User: The target is a hemerythrin-like domain-containing protein from Penicillium, with this sequence: MNRITHTISADHRDLAQCYHRIIDATDENGQTCHQNQFTWQLARHLVGEEVVLFPAMEKYIRDDPVIDEEQQDFHPHPHQQIKEKLEIFQDLHCSDPRFVPTITDLMDDLAVHIHTEETLDLVKLESAITAEESDRLARSFCRTKWFAPTRAHPSMPDRPPYATAAALITAPLDRLKDLFCWWPDPDLYLGPEQEE

The starting design is a 79-residue minibinder: SDREAKRARLERRAAHYREMIAELKEVIAEAKEYLAIVRAAGDDPDAEEELETLILVAEDMLYNSRWYLRRAERRLARL

Predicted structure:
């Protein structure tokens, strides 16, 4: 049986490894290769968390089980700044003077997100769910990543990725990918509106 | 007011998840039609597995969208 915390943490270790390969690369082809791998892994990871992990956290994590749900809402740590920085980074050439500062700044934000998630949020989630539910979430996370976009494409995919050679499958896959872009409710992750 | 702002946010959330639910239902229905075609042909087990997996992903998203909608509706009723 898999546990969701192990699945998420393995992704985090892989991302850190990709980051170090970007920094340590000795030529432009290596930097670009590792940049593409990092972008692919992070884009998929963020979608899997937003679609699978965050709903589970909001459903099961409570600060005080006797307090009204409205008063104790759990809100996952937002991805918005990470996604914005990835969108910038994924299009930079490795010779651009912004290349290293951008990935370093992104990793600073990602490290805070990872730390909070691994030391607080995932611990709370795992204590609130059964081993069977943890395994179900882990499998759901992996399945979702299989269809997730490979870049930070916030609005629309440029073209459908084809998981099969069959032309008949492309319409529902294309629609699912559009729904990944629409999944995050901006108001959930932005906090109180400025009209106050 | 804060109450008016909270109502507006909850109404936007409810509308968002109603639209998500409608779209997910269509994705699932279309994918099931294609799965039936692929199964009847019986000559592409990789496509069959991928359609089955796509349906599972969409069904998980549908369940979570319904949960979010119900929560938003409960909060609106309490305002």
């Amino acid at each position: 049986m898999n546990r969701i915390t192990h699945t998420i943490s393995a992704d985090h270790r892989d991302l850190a490894q990709c980051y170090h390969r970007i920094i340590d690369a000795t030529d432009e082809n290596g930097q670009t290769c590792h940049q593409n791998q990092f972008t692919w892994q992070l884009a998929r990871h963020l979608v899997g968390e937003e679609v699978v992990l965050f709903p589970a956290m909001e459903k099961y994590i409570r600060d005080d089980p006797v307090i009204d749900e409205e008063q104790q809402d759990f809100h996952p740590h937002p991805h918005q700044q990470i996604k914005e920085k990835l969108e910038i980074f994924q299009d930079l050439h490795c010779s651009d003077p912004r290349f290293v500062p951008t990935i370093t700044d992104l990793m600073d934000d990602l490290a805070v997100h990872i730390h909070t998630e691994e030391t607080l949020d995932l611990v709370k989630l795992e204590s609130a769910i059964t081993a069977e539910e943890s395994d179900r979430l882990a499998r759901s996370f992996c399945r979702t990543k299989w269809f997730a976009p490979t870049r930070a494409h916030p609005s629309m995919p440029d073209r459908p990725p084809y998981a099969t050679a069959a032309a008949l499958i492309t319409a529902p896959l294309d629609r699912l990918k559009d729904l990944f872009c629409w999944w995050p409710d901006p108001d959930l992750y932005l906090g109180p509106e400025q009209e106050e | 007011s804060d109450r008016e702002a909270k109502r507006a946010r909850l109404e936007r959330r409810a509308a968002h998840y109603r639209e998500m639910i409608a779209e997910l239902k269509e994705v699932i229905a279309e994918a099931k039609e294609y799965l039936a075609i692929v199964r009847a042909a019986g000559d592409d087990p990789d496509a069959e597995e991928e359609l089955e997996t796509l349906i599972l992903v969409a069904e998980d998203m549908l369940y979570n969208s319904r949960w979010y909608l119900r929560r938003a509706e409960r909060r609106l009723a309490r305002l």

What is the site like?

Reply: It is mostly helical. The binder's two helices lie across a hydrophobic patch that includes target F147, P172, L176, F180 and W183, bordered by charged residues such as E58, R143, R175 and D187. All structures and outcomes here come from computation, not measurement.

User: Is Y34→N, in binder helix 1, favourable or unfavourable for binding?

Reply: Favourable, by prediction, and this mutant becomes the best design so far. The tyrosine rests against target L168 and P172. Asparagine gives up P172 but stays against L168 and hydrogen-bonds to its backbone, while binder L54 gains contact with target L176. The short amide probably suits that stretch of backbone better than the ring does.

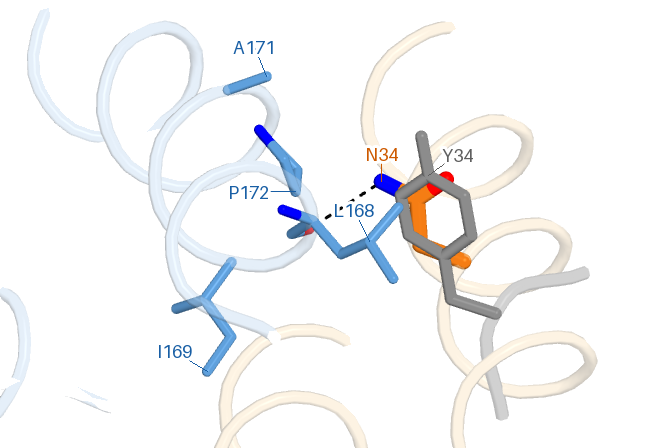
Y34→N near target L168, I169 and P172, with the old side chain gray, the new one orange and target residues blue. These views use one predicted model apiece and draw its polar contacts as dashes; the text follows the consensus of the predictions, so the two can differ.

User: Is R13→F in helix 1 with L54→A in helix 2 an improvement on that?

Reply: No, a large predicted step backward. Phenylalanine trades salt bridges to target D185 and D187 for contact with L190. Alanine still touches target F147 and L173 but falls short of P172 and L176. Either lost charge pairing or thinner packing could be responsible.

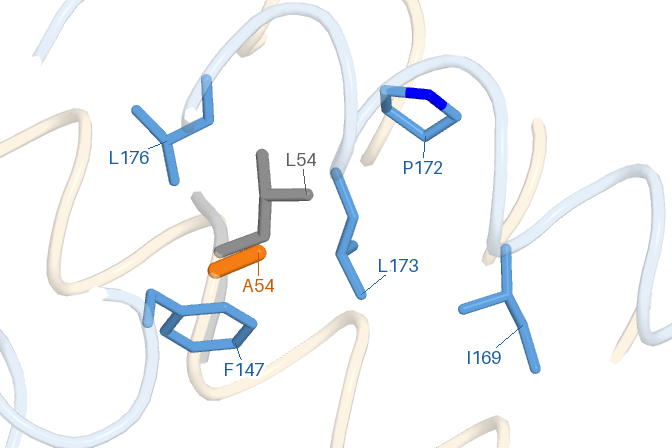
L54→A among target F147, P172, L173 and L176.

User: What is the expected outcome of H16→S with R75→H?

Reply: Likely much impaired relative to the best design so far. In helix 1, H16 hydrogen-bonds to the backbone of target W182 and W183, whereas R75 in helix 2 only grazes target E69. The mutant cannot be placed reliably, so its contacts are unknown. Serine may be too short to keep those bonds, though the swaps are not separated.

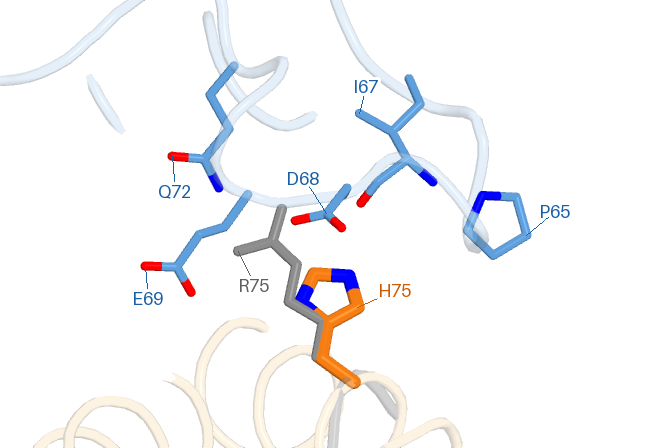
R75→H, overlaid on the earlier design's pose, near target D68, E69 and Q72.

User: Is R71→H with R75→K, both in helix 2, favourable or unfavourable?

Reply: Strongly unfavourable in the prediction. Binder R71 forms a salt bridge with target E58; histidine hydrogen-bonds to target R62 instead, and binder Y68 loses its own bond to E58. The lysine pairs with target D73 but also sits near the positive R62. Leaving E58 and bringing like charges together may both cost something.

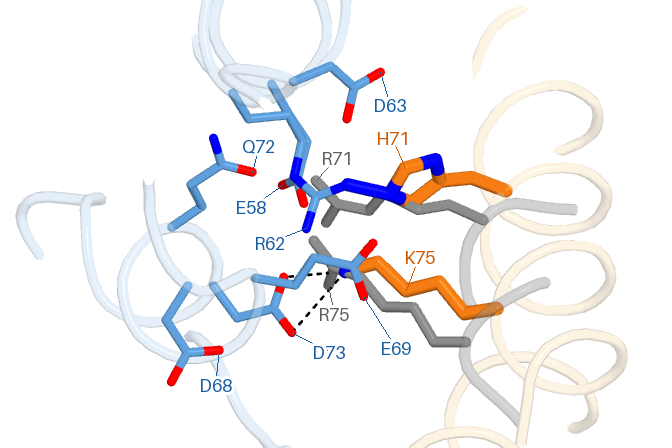
R71→H and R75→K near target E58, R62, E69 and D73.

User: Does Y63→W improve on the best design so far?

Reply: No, it is predicted to be a large step backward. This helix 2 tyrosine only brushes target K59, and the mutant has no dependable placement. So light a contact does not explain the size of the drop.

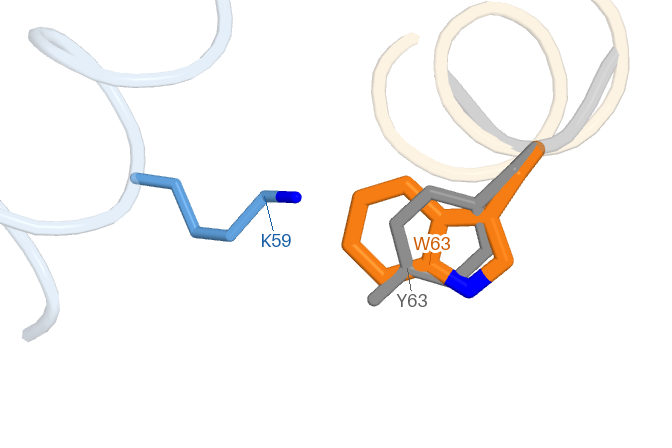
Y63→W, overlaid on the earlier design's pose, beside target K59.

User: What is expected from A58→L with W67→F, both in helix 2?

Reply: Binding is likely much improved, and both swaps join N34 in the best design so far. The alanine hardly reaches target L176, while leucine packs against it, plausibly filling space over the hydrophobic patch. Phenylalanine keeps the tryptophan's contacts with target E58 and K59 using a smaller ring. Neither swap can be credited alone.

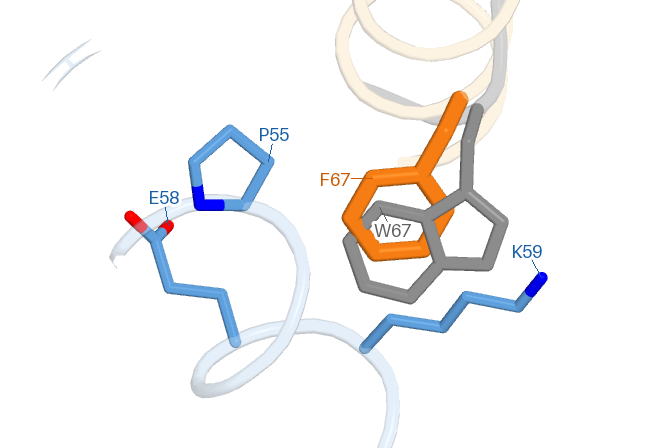
W67→F beside target P55, E58 and K59.

User: Is K6→R with R71→A favourable or unfavourable?

Reply: Unfavourable, as modelled. In helix 1, K6 just skims target E69, and arginine there finds no lasting partner. Alanine at 71 removes the salt bridge to target E58, and binder Y68 loses its hydrogen bond there too. Binder R75 pairs with E58 instead, which may cushion the loss.

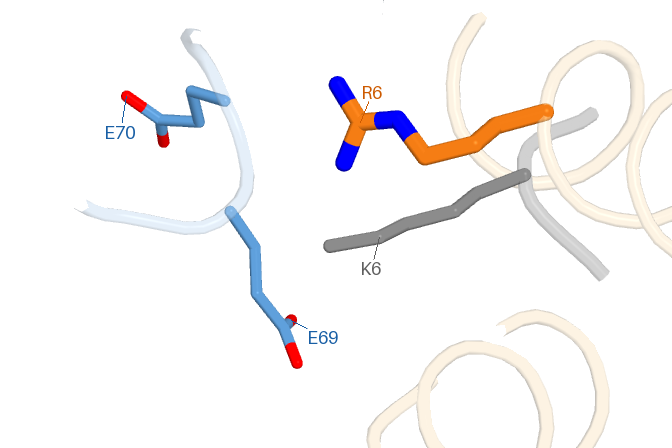
K6→R near target E69 and E70.

User: Is R12→K with V57→M an improvement?

Reply: No, a large predicted setback. Binder R12 in helix 1 forms a salt bridge with target D187, which lysine scarcely reaches. In helix 2, methionine meets the same target residues as valine: R143, T144, F147, L176 and F180. Binder H16 and Y68 each lose a hydrogen bond, so the longer side chain may shift the fit, though the missing salt bridge could matter as much.

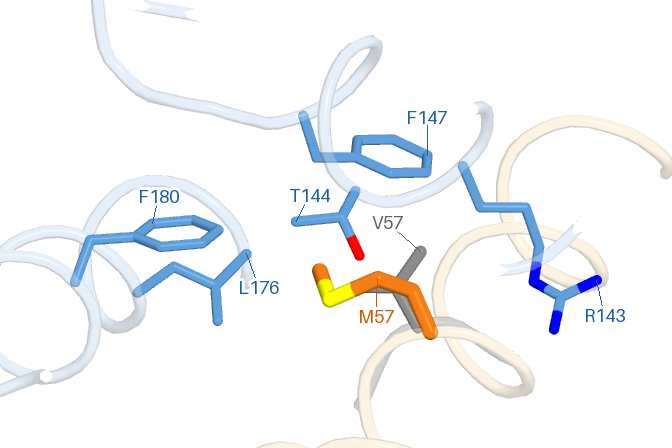
V57→M among target R143, T144, F147, L176 and F180.

User: What is the expected outcome of V27→E with E50→K?

Reply: Likely much impaired. At 27 in helix 1, glutamate drops valine's contact with target P172 and pairs with target R175, while binder E23 and E26 lose their bridges to it. The added acid seems to compete for an arginine that already has partners. At 50 in helix 2, lysine loses the hydrogen bond to target W146 and the contact with F147.

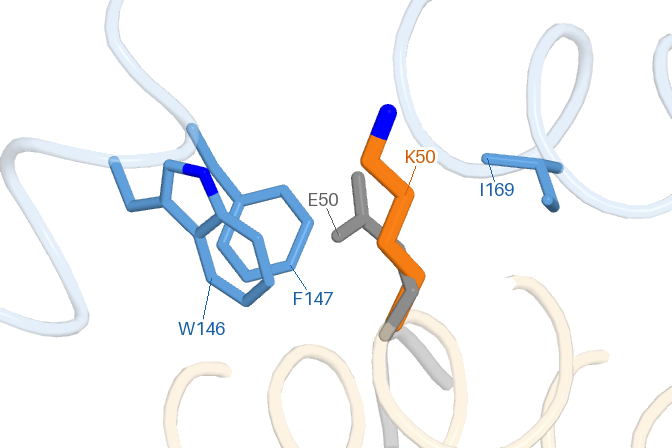
E50→K beside target W146, F147 and I169.

User: Is V57→A alone favourable or unfavourable?

Reply: Strongly unfavourable, by prediction. Valine nestles among target R143, T144, F147, L176 and F180, and with alanine no trustworthy bound arrangement emerges. Removing two methyl groups probably leaves a hollow in the middle of the interface.

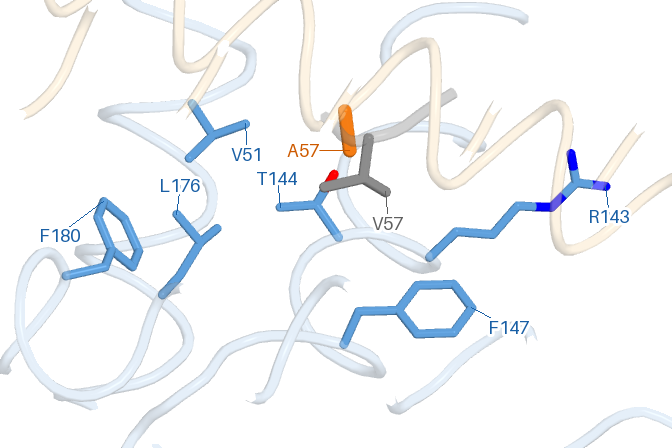
V57→A among target V51, T144, F147, L176 and F180.

User: Does A31→D with L56→Y improve on the best design so far?

Reply: No, the prediction is a large step backward. Binder A31 in helix 1 sits against target P172, and binder L56 in helix 2 lies along target R143. The mutant's position is uncertain. A charge pressed against proline could be costly, as could the bulkier tyrosine.

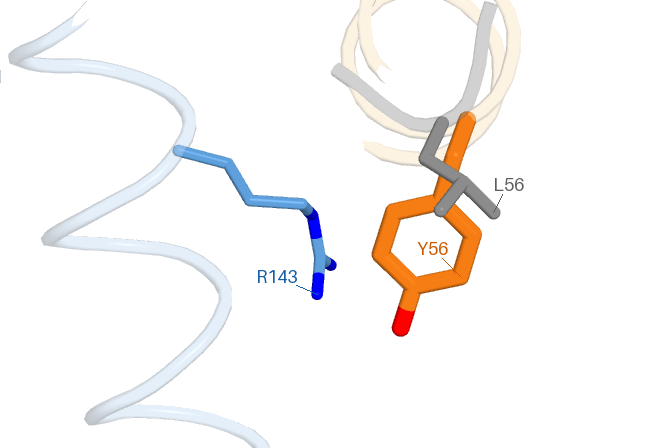
L56→Y, overlaid on the earlier design's pose, beside target R143.

User: What is expected from R71→H by itself?

Reply: Binding is likely much impaired. Histidine keeps no stable target contact, so the salt bridge to target E58 goes, along with binder Y68's hydrogen bond to it. Every mutant replacing R71 loses both, suggesting that the long, positive arginine also holds E58 in place for the tyrosine.

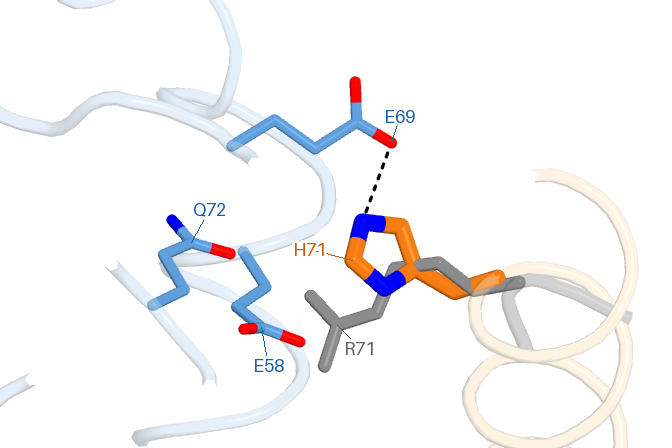
R71→H near target E58, E69 and Q72.

User: Is V57→D favourable or unfavourable?

Reply: Predicted to be strongly unfavourable. The mutant has no reliable placement, but aspartate in valine's spot would face target F147, L176 and F180. Stripping water from a charge is expensive, and nearby target R143 apparently cannot compensate.

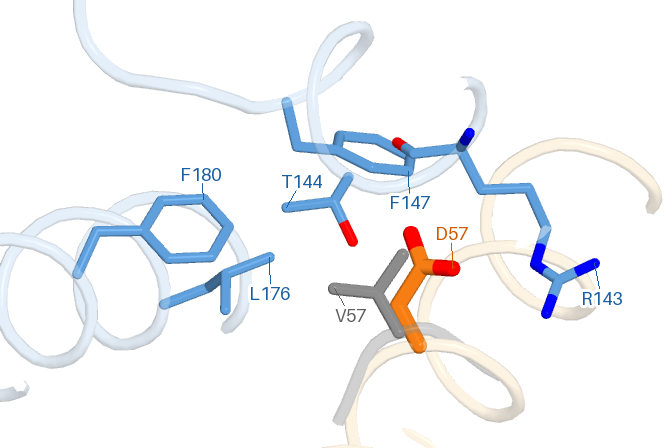
V57→D, overlaid on the earlier design's pose, among target R143, F147, L176 and F180.

User: Is Y17→N in helix 1 with Y68→F in helix 2 an improvement?

Reply: No, a predicted step backward. Binder Y17 lightly touches target W183 and D185, and asparagine keeps only the latter. Phenylalanine at 68 stays against target P55 and E58, but loses W183 and has no hydroxyl to bond with E58. Binder Y63 and N64 also lose hydrogen bonds. New links from binder R13 and R71 to target E58 seem not to make up the difference.

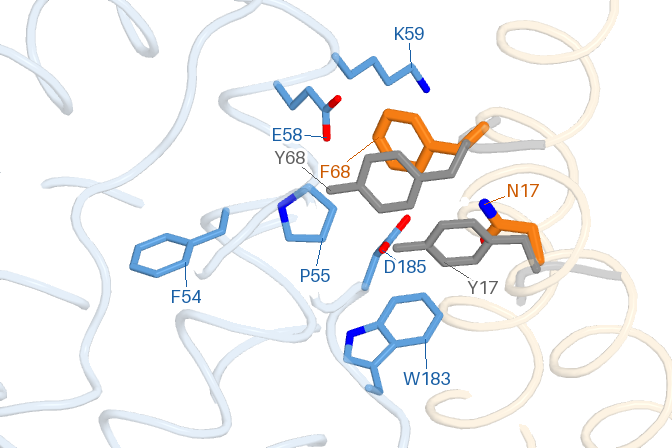
Y68→F and Y17→N near target P55, E58, W183 and D185.

User: What is the expected outcome of E30→D with L54→I?

Reply: Likely much impaired. Binder E30 in helix 1 pairs with target R175, and binder L54 fits against target F147, P172 and L173. The new contacts cannot be read with confidence. Aspartate has less reach and isoleucine branches nearer the backbone, so either might spoil the fit despite similar chemistry.

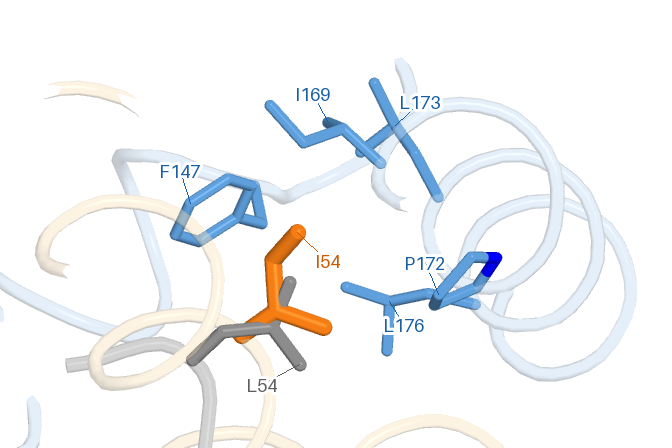
L54→I among target F147, P172, L173 and L176.

User: Is R13→Q with E30→F favourable or unfavourable?

Reply: Strongly unfavourable, as computed. Both helix 1 residues make salt bridges, R13 to target D185 and E30 to target R175. No convincing complex emerges for the mutant. Neither neutral replacement can form a salt bridge, a plausible cause, though their shares are unknown.

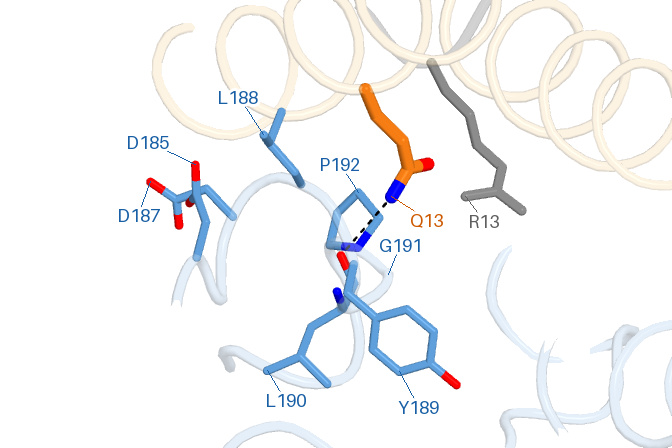
R13→Q near target D185, D187 and L190.

User: Does L10→A with L54→E improve on the best design so far?

Reply: No, it is a large predicted setback. Binder L10 in helix 1 has no persistent target contact, whereas L54 covers target F147, P172 and L173. The mutant's placement is unresolved. Glutamate on that nonpolar surface is the likelier problem, but the alanine might affect the binder's own fold.

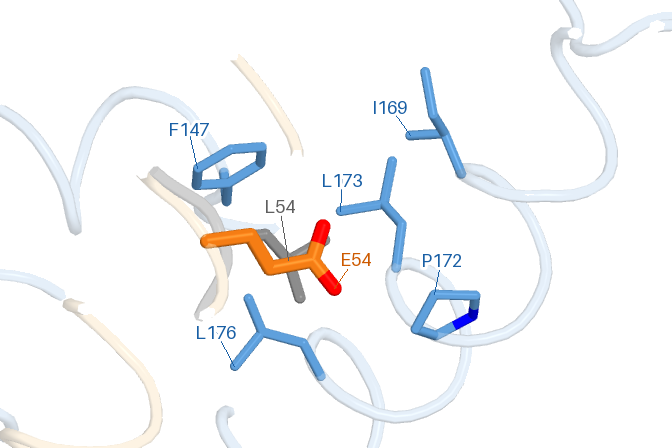
L54→E, overlaid on the earlier design's pose, among target F147, P172 and L173.

User: Which design comes out best overall?

Reply: The one carrying Y34→N, A58→L and W67→F, predicted to bind far better than the start: SDREAKRARLERRAAHYREMIAELKEVIAEAKENLAIVRAAGDDPDAEEELETLILVLEDMLYNSRFYLRRAERRLARL

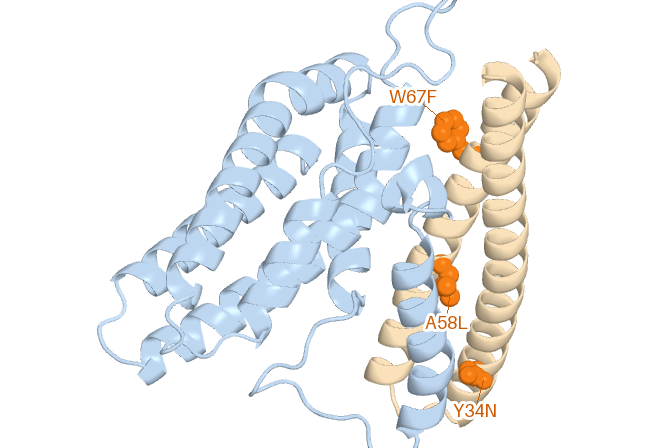
The whole final complex, with the target pale blue, the binder pale orange and the side chains from Y34→N, A58→L and W67→F as orange spheres.

User: What does this target want from a binder?

Reply: The predictions favour a closely fitted nonpolar centre, with binder L54, V57, L58 and M61 covering the patch around target F147, L176 and F180. The evidence is clearest at 57, where alanine and aspartate each fare poorly alone. Leucine at 58 and phenylalanine at 67 are favoured as a pair, while M61's role rests on contacts only.

Around that centre, they favour polar side chains with the reach to meet their partners. Binder R71 and Y68 engage target E58, binder R12 and R13 meet target D187 and D185, and binder E23, E26 and E30 surround target R175. Binder N34 and H16 hydrogen-bond to the target's backbone. Among these, only 34 and 71 are isolated by single swaps.

The predictions disfavour shrinking or charging the centre, histidine at 71 and tryptophan at 63. Paired swaps also suggest keeping leucine at 54, preserving the outer salt bridges and avoiding another acid beside target R175.